# Mutating a minibinder against FliJ

Target, flagellar FliJ protein from Thermotogaceae: MFKFRLERVLQLRISEENQLKLELASVRARMRILQEEINSAQQMLYKMSQEVLQDPSRGLSGNEIHQWRSYVEATENYIRKKLQDLKNLKSEEDRLKEKYLEMRKDRKILENLKAKQFKRYAFEQDRLNRLYMDEIALRKYARR

Starting binder, 70 residues: FFPFFFALAKNNAGGNPGYKELLKMMIRIQIKTMKRLKEYYEEIGVDDDNDEALAELEAALAELEDDDDD

Modelled complex:
């Protein structure tokens, strides 16, 4: 018999909170992918360095040096661009975290209100039940 | 990861001017990239373990540049 007047508002807040959780998880997944791409490119730079060092006695032609320079520079530019994308996603993650915490706070206010109203309802139901039990006991005594 | 590269760079740099300049450039780019990543991690409050590797790369670059003066 207990009914919370703001139950529809509470359920809306729960749904909005859950939607923000999903958005946050999506941004975090994209950030992990970018971090993996950056790590792979850094490992590629390391591998290229090892390949250049493997046989220094042979030397490199001018064309080979230009090709290596171009590839290393392209890889550095790739990492720089991916890191900017990662920074942008970090800003979006921070914004979503702030919105999520605000929505969670709003939901908890409604849950606390619901809990207080239920406590008052339960206390009143217990009081009425005791009055009923006292009335039954008085009727039994009077019939005797 | 970087200690092996540093040792190879030191041993292999001695014979070819174009090779040495390419190696210097590759080391400079690795340092630049690591510094950008370190700045990002500092902004988000995460410590990384790459300070020793960065110092080794800077030392290797300094040695290669000193050899040019001979």
């Amino acid at each position: 018999m207990f009914k919370f007047r703001l139950e529809r508002v509470l359920q809306l807040r729960i749904s909005e909170e859950n939607q923000l959780k999903l958005e946050l998880a999506s941004v975090r997944a994209r950030m992990r992918i970018l971090q993996e791409e950056i790590n792979s490119a850094q490992q590629m730079l390391y591998k290229m360095s090892q390949e250049v060092l493997q046989d220094p006695s042979r030397g490199l032609s001018g064309n080979e040096i230009h090709q290596w320079r171009s590839y290393v520079e392209a890889t550095e530019n790739y990492i720089r661009k991916k890191l900017q994308d990662l920074k942008n996603l970090k800003s979006e993650e921070d914004r979503l975290k702030e919105k999520y915490l605000e929505m969670r706070k709003d939901r908890k206010i409604l849950e606390n209100l619901k809990a207080k109203q239920f406590k008052r309802y339960a206390f009143e139901q217990d009081r009425l039940n005791r009055l009923y039990m006292d009335e039954i006991a008085l009727r039994k005594y009077a019939r005797r | 990861f970087f200690p092996f590269f540093f040792a190879l760079a030191k041993n292999n740099a001695g014979g070819n001017p174009g090779y040495k300049e390419l190696l210097k450039m590759m080391i400079r780019i690795q340092i630049k990239t690591m510094k950008r990543l370190k700045e990002y991690y500092e902004e988000i409050g995460v410590d990384d373990d790459n300070d020793e590797a960065l110092a080794e790369l800077e030392a290797a670059l300094a040695e290669l540049e000193d050899d040019d003066d001979d």

The site ran along two target helices and the loop joining them. The binder's second helix lay across a hydrophobic strip that included target Leu45, Val52, Val72, Ile79 and Leu83, bordered by polar Gln42, Ser49, Arg69, Glu76 and Arg80. All complexes were modeled, so structures and binding outcomes alike are predictions rather than measurements. Each variant was built on the reference, the best design up to that point.

## 1. p.Met25Arg + p.Ile29Thr

In the binder's second helix, Met25 lay against target Arg69 and Val72, and Ile29 against Val72 and Glu76. The pair was predicted to weaken binding greatly, and the starting design remained the reference. No reliable complex emerged. A positive charge beside target Arg69 may have been unfavorable, but neither mutation was isolated.

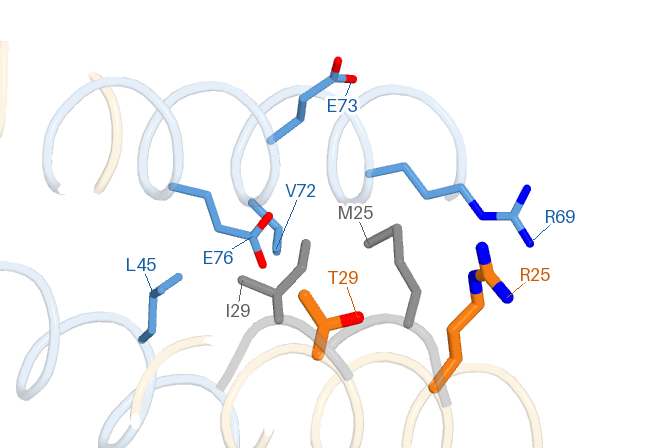
Close-up of p.Met25Arg + p.Ile29Thr near target Arg69, Val72 and Glu76, with old side chains gray, new ones orange and target residues blue. Dashes in these pictures mark polar contacts in a single prediction; the description keeps to bonds found in a majority of the models.

## 2. p.Leu8Trp + p.Ala9Ile

In the binder's first helix, Leu8 rested on target Leu53, which Ala9 only grazed. This variant was expected to bind less readily and was dropped. Its placement on the target was uncertain, leaving crowding by the larger side chains only a guess.

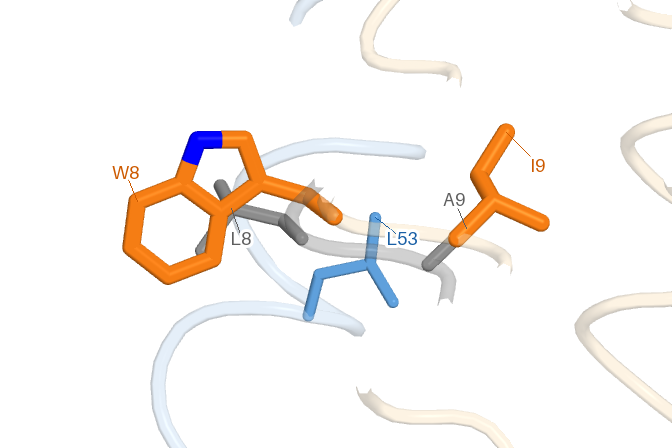
Close-up of p.Leu8Trp + p.Ala9Ile near target Leu53.

## 3. p.Lys32Arg

Binder Lys32, midway along the second helix, formed a salt bridge with target Glu76. The arginine variant was predicted to be tighter and became the reference. Arg32 made the same bridge, so the contacts alone did not explain the gain. Its flat guanidinium group may have offered the carboxylate better hydrogen-bond geometry.

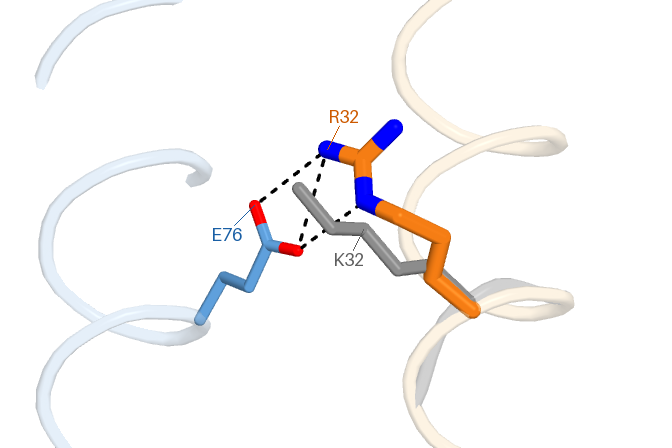
Close-up of p.Lys32Arg with target Glu76.

## 4. p.Gln30Asn + p.Leu37Ile

Binder Gln30 touched target Leu45 and hydrogen-bonded to Ser49. Two turns along, binder Leu37 sat against target Ile38, Gln42 and Leu83. The variant engaged the target more tightly in the model, and both mutations were carried forward.

Asn30 kept the old contacts and added hydrogen bonds to target Gln42 and the Tyr46 backbone, while Ile37 also reached Ile79. Binder Thr33 gained a bond to target Gln42, although binder Tyr41 lost one to Gln35. The shorter amide and the branched side chain may have seated the helix better, but their shares could not be separated.

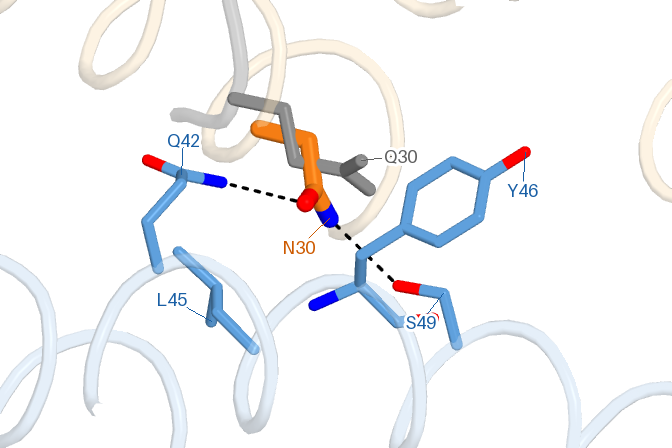
Close-up of p.Gln30Asn with target Gln42, Leu45, Tyr46 and Ser49.

## 5. p.Tyr19Trp + p.Arg36Phe

Early in the second helix, binder Tyr19 bonded to the target's Val52 backbone and touched Val52, Pro56 and Leu60. Binder Arg36 paired with target Glu76 and leaned on Leu83. No appreciable change in binding was predicted, and the reference stood. Trp19 bonded to the target's Arg58 backbone instead and lay along the loop. Phe36 gave up the salt bridge and rested on target Arg80, so new packing may have offset the loss.

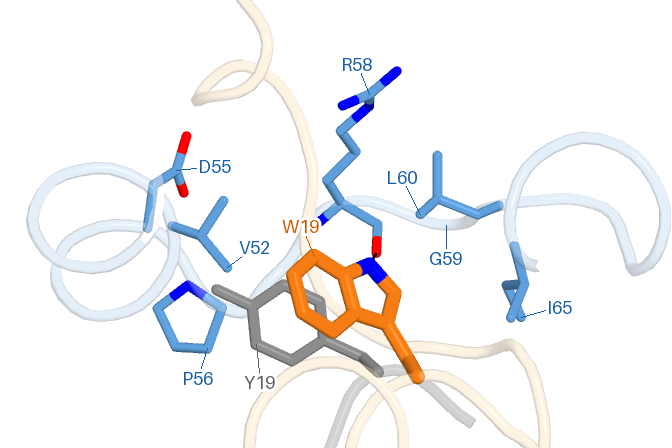
Close-up of p.Tyr19Trp with target Val52, Arg58, Gly59 and Leu60.

## 6. p.Asn30Leu + p.Arg36Lys

Binder Asn30 hydrogen-bonded to target Gln42, Ser49 and the Tyr46 backbone, while binder Arg36 bridged to Glu76. This variant was computed to bind more weakly and was discarded. Leu30 touched target Leu45 and Tyr46 but could not make those hydrogen bonds, Lys36 merely brushed Leu83, and the binder shifted. Losing the amide's bonds was a plausible cause, though the lysine may have contributed.

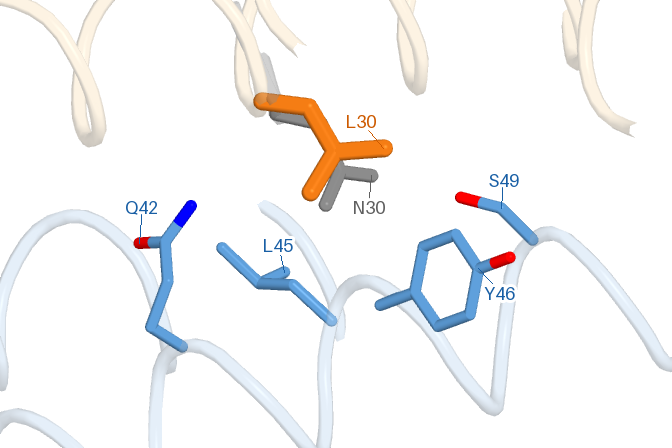
Close-up of p.Asn30Leu with target Gln42, Leu45, Tyr46 and Ser49.

## 7. p.Met26Thr

Binder Met26 nestled among target Met48, Ser49, Val52 and Val72. The mutation had no clear effect on predicted binding and was not kept. Thr26 traded that packing for a hydrogen bond to target Trp68, and binder Ile27 came to rest on Leu53. These gains may have compensated for the smaller side chain.

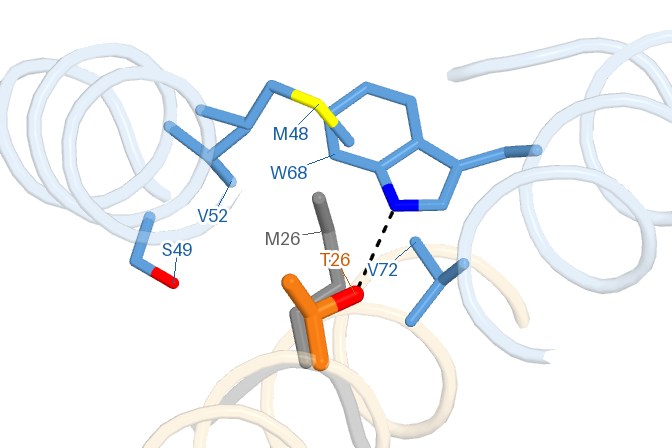
Close-up of p.Met26Thr with target Met48, Ser49, Val52, Trp68 and Val72.

## 8. p.Glu56Asp

Glu56, in the binder's third helix, hydrogen-bonded to target Tyr46. The variant was expected to bind about as before, so the reference stayed. The shorter Asp56 made no lasting contact, suggesting that this bond contributed little.

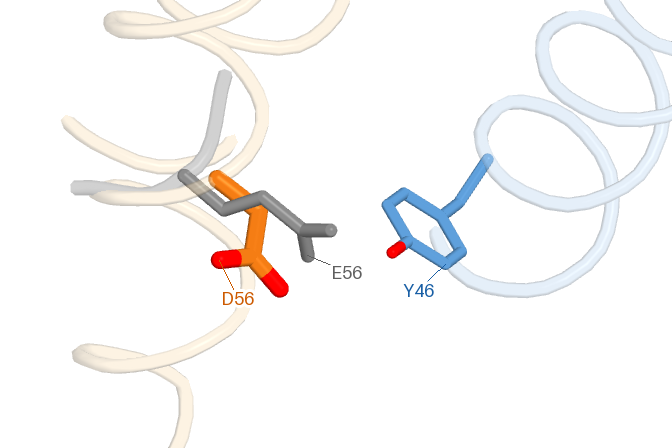
Close-up of p.Glu56Asp near target Tyr46.

## 9. p.Met26Ile + p.Ile29Thr

Binder Met26 touched target Met48, Ser49, Val52 and Val72, and binder Ile29 touched Leu45, Val72 and Glu76. The pair was predicted to be tighter than the reference and replaced it.

Ile26 no longer reached target Val52, nor Thr29 Leu45. Binder Met25 gained contact with target Glu73, while binder Asn30 lost its bond to Ser49. These contacts did not readily explain the improvement, and neither mutation could take sole credit. Thr29 was evidently acceptable here, which pointed toward Arg25 as the liability in variant 1, albeit in a different background.

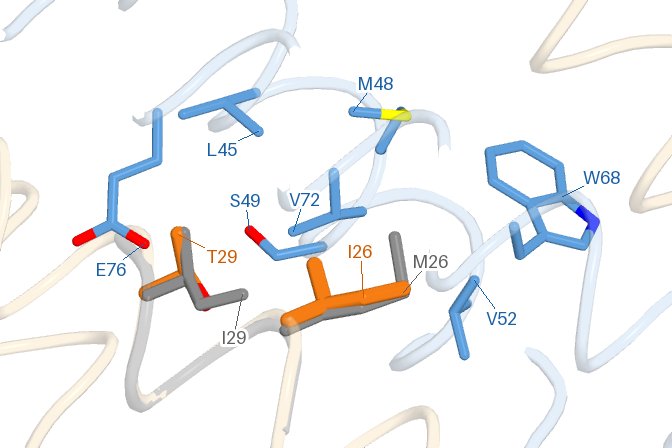
Close-up of p.Met26Ile + p.Ile29Thr with target Leu45, Met48, Ser49, Val52, Val72 and Glu76.

## 10. p.Ile37Val + p.Ala53Ile

Binder Ile37 contacted target Ile38, Gln42, Ile79 and Leu83. In the third helix, binder Ala53 lay against target Tyr46. The modeled variant engaged the target less tightly and was set aside. Ile53 still touched Tyr46, but Val37 fell short of Ile79, and binder Asn30 and Thr33 lost their bonds to target Gln42. Either an underfilled patch at 37 or a poorly fitting branch at 53 could have disturbed that network.

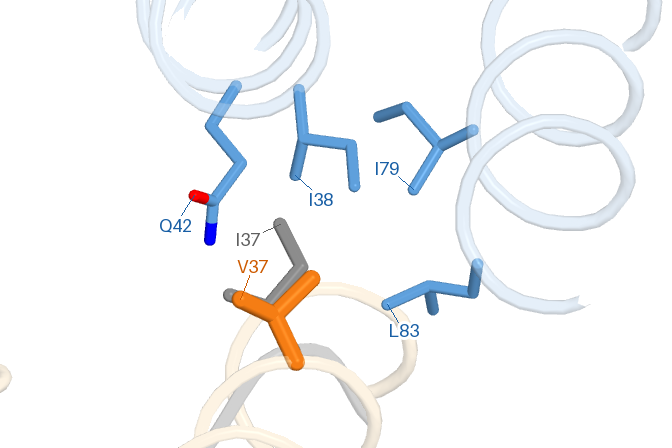
Close-up of p.Ile37Val with target Ile38, Gln42, Ile79 and Leu83.

## 11. p.Arg36Leu + p.Tyr40Thr

Binder Arg36 bridged to target Glu76 and touched Leu83, but also sat near the like-charged Arg80. A turn later, binder Tyr40 lay on target Leu83 and Lys87. Essentially no change in binding was predicted, and neither mutation was adopted. The binder shifted, with Leu36 against target Arg80 and Thr40 keeping the tyrosine's partners. Relief of repulsion at 36 may have balanced the lost bridge.

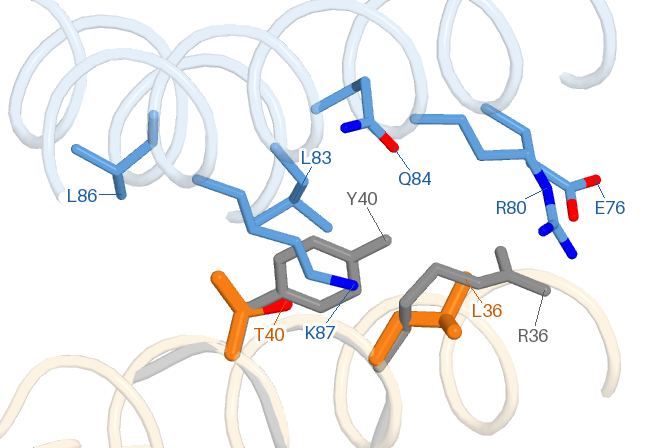
Close-up of p.Arg36Leu + p.Tyr40Thr with target Glu76, Arg80, Leu83 and Lys87.

## 12. p.Met25Glu + p.Tyr40Thr

Binder Met25 touched target Arg69, Val72 and Glu73, and binder Tyr40 touched Leu83 and Lys87. The variant was computed to bind about as strongly as the reference, which was retained. Thr40 again kept both partners. Glu25 formed a salt bridge with target Arg69, perhaps repaying its lost packing. This fitted the idea that Arg69 accepts a neutral or acidic neighbor more easily than a basic one.

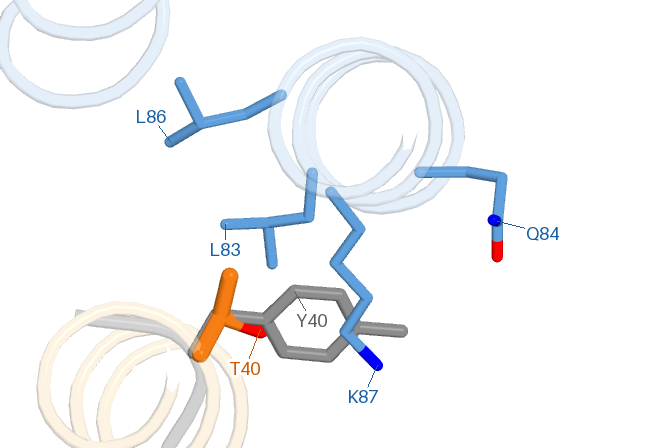
Close-up of p.Tyr40Thr with target Leu83 and Lys87.

## 13. p.Phe1Tyr

The binder's N-terminal Phe1 rested on target Met44 in the current reference. Adding a hydroxyl left predicted binding about the same, and the mutation was not kept. Tyr1 made the same contact without a new hydrogen bond, which probably explained the similarity.

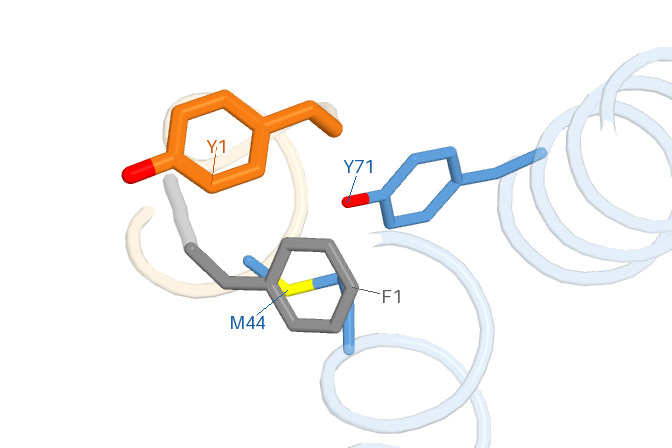
Close-up of p.Phe1Tyr near target Met44 and Tyr71, with the old binder superimposed on the new pose.

## 14. p.Lys20Arg + p.Arg36Leu

Binder Lys20, in the second helix, had no persistent target partner, while binder Arg36 sat by target Glu76, Arg80 and Leu83. The variant was expected to bind much as before, and the reference held. Arg20 found no partner either. The binder shifted and Leu36 again settled on target Arg80, further suggesting that the bridge from 36 was replaceable.

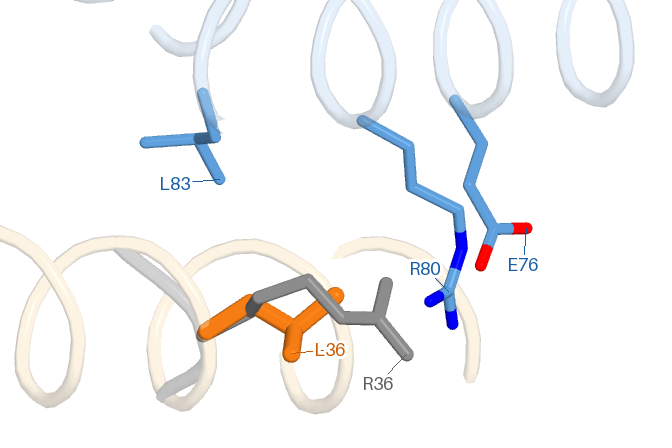
Close-up of p.Arg36Leu with target Glu76, Arg80 and Leu83.

## 15. p.Ala53Asp

Binder Ala53 set its methyl group against target Tyr46. The aspartate variant was predicted to be looser and was dropped. Asp53 made no stable contact, and the binder moved. A carboxylate, costly to strip of water, probably suited the aromatic surface poorly. Binder Phe5, Phe6 and Tyr19 also lost contacts, but the same losses occurred in neutral variants 11, 12 and 14.

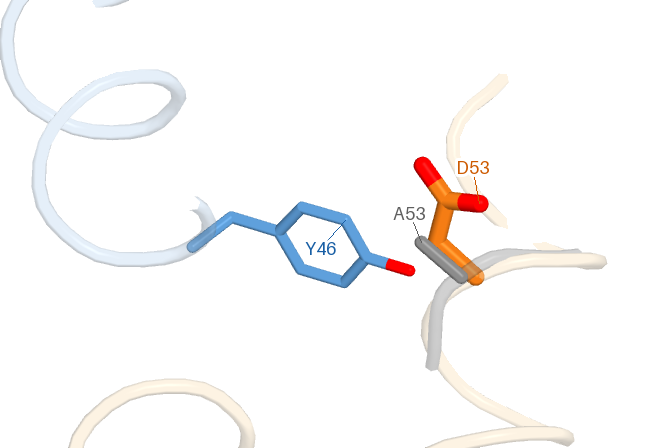
Close-up of p.Ala53Asp near target Tyr46.

## 16. p.Phe6Asn + p.Asn16Glu

Phe6, in the binder's first helix, lay on target Lys47, Met48 and Glu51. Asn16, in the following binder loop, bonded to the target's Leu60 backbone. The modeled variant engaged the target about as tightly as the reference and was not adopted. Neither new residue held a contact, suggesting that these peripheral interactions were dispensable.

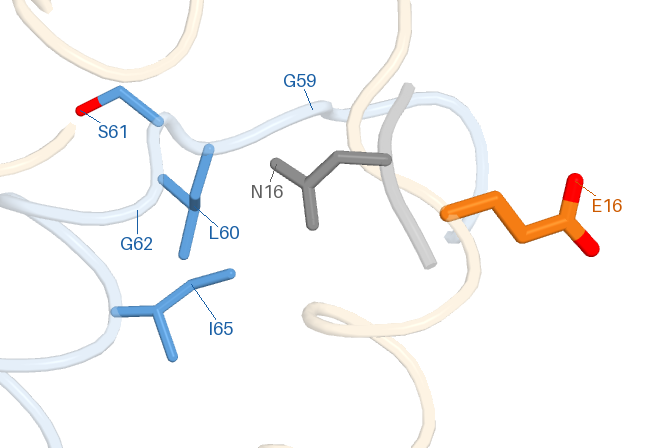
Close-up of p.Asn16Glu near target Gly59, Leu60 and Ser61.

## 17. p.Phe1Ser + p.Gly14Ser

Binder Phe1 touched target Met44, and the binder's loop residue Gly14 shared a backbone hydrogen bond with target Gly59. No clear change in binding was predicted, leaving the reference in place. Ser1 only skimmed target Gln50, and Ser14 lost the bond. The binder shifted, with its Phe5 moving from target Trp68 to Gln50 and Leu53, so this end apparently had alternative ways to settle.

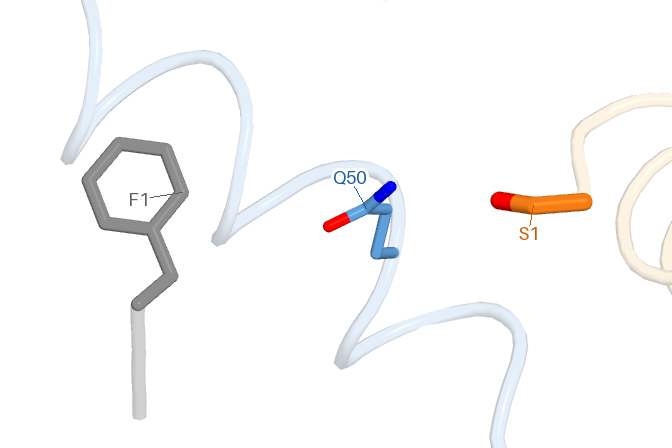
Close-up of p.Phe1Ser near target Gln50, with the old binder superimposed on the new pose.

## 18. p.Tyr19His + p.Ala53Leu

Binder Tyr19 bonded to the backbone of target Val52 and Asp55 and lay against Val52, Pro56, Arg58 and Leu60. Binder Ala53 touched target Tyr46. The variant was computed to bind about as strongly as the reference and was not kept. His19 retained the Val52 bond and packing on Val52 and Leu60, which apparently sufficed. Leu53 stayed on target Tyr46, suggesting that extra nonpolar bulk could fit there.

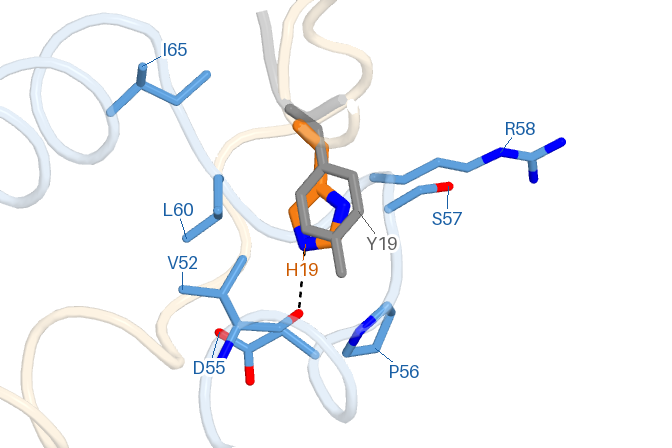
Close-up of p.Tyr19His with target Val52, Asp55, Pro56, Arg58 and Leu60.

## Final design

Variant 9 was the best overall, carrying p.Met26Ile + p.Ile29Thr + p.Gln30Asn + p.Lys32Arg + p.Leu37Ile. It was predicted to bind far better than the starting design, with a confidently modeled interface.

Final binder: FFPFFFALAKNNAGGNPGYKELLKMIIRTNIRTMKRIKEYYEEIGVDDDNDEALAELEAALAELEDDDDD

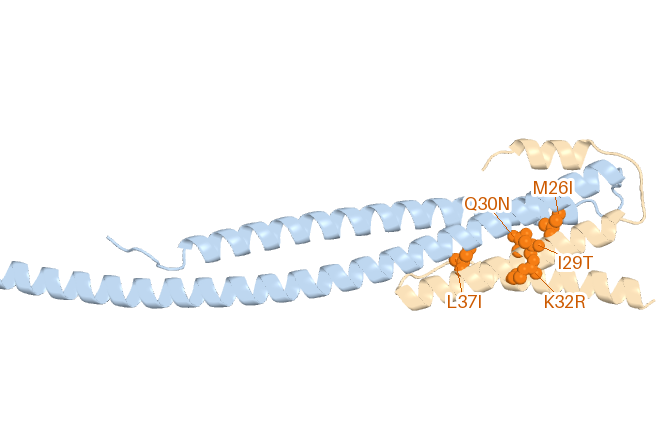
The whole final complex, with the target pale blue, the binder pale orange and side chains that differ from the start as orange spheres.

## What this target wants

The predictions favored a close fit along the binder's second helix, where every retained mutation lay. Arg32 against target Glu76 was the only gain isolated to one mutation. The others came in pairs. One joined a short amide at 30, bonding to target Gln42 and nearby backbone, with isoleucine at 37, reaching Ile79. The other placed compact, branched Ile26 and Thr29 against target Val72. Binder Thr33 supported the Gln42 network, and alanine or leucine at 53 suited target Tyr46.

The models argued against aspartate at binder position 53. Less certainly, because these were only tested in pairs, they disfavored arginine at 25, leucine at 30 with lysine at 36, valine at 37 with isoleucine at 53, and tryptophan at 8 with isoleucine at 9. The substitutions tried at binder positions 1, 6, 14, 16, 19, 20, 40 and 56, and hydrophobic residues at 36, were tolerated but brought no predicted gain.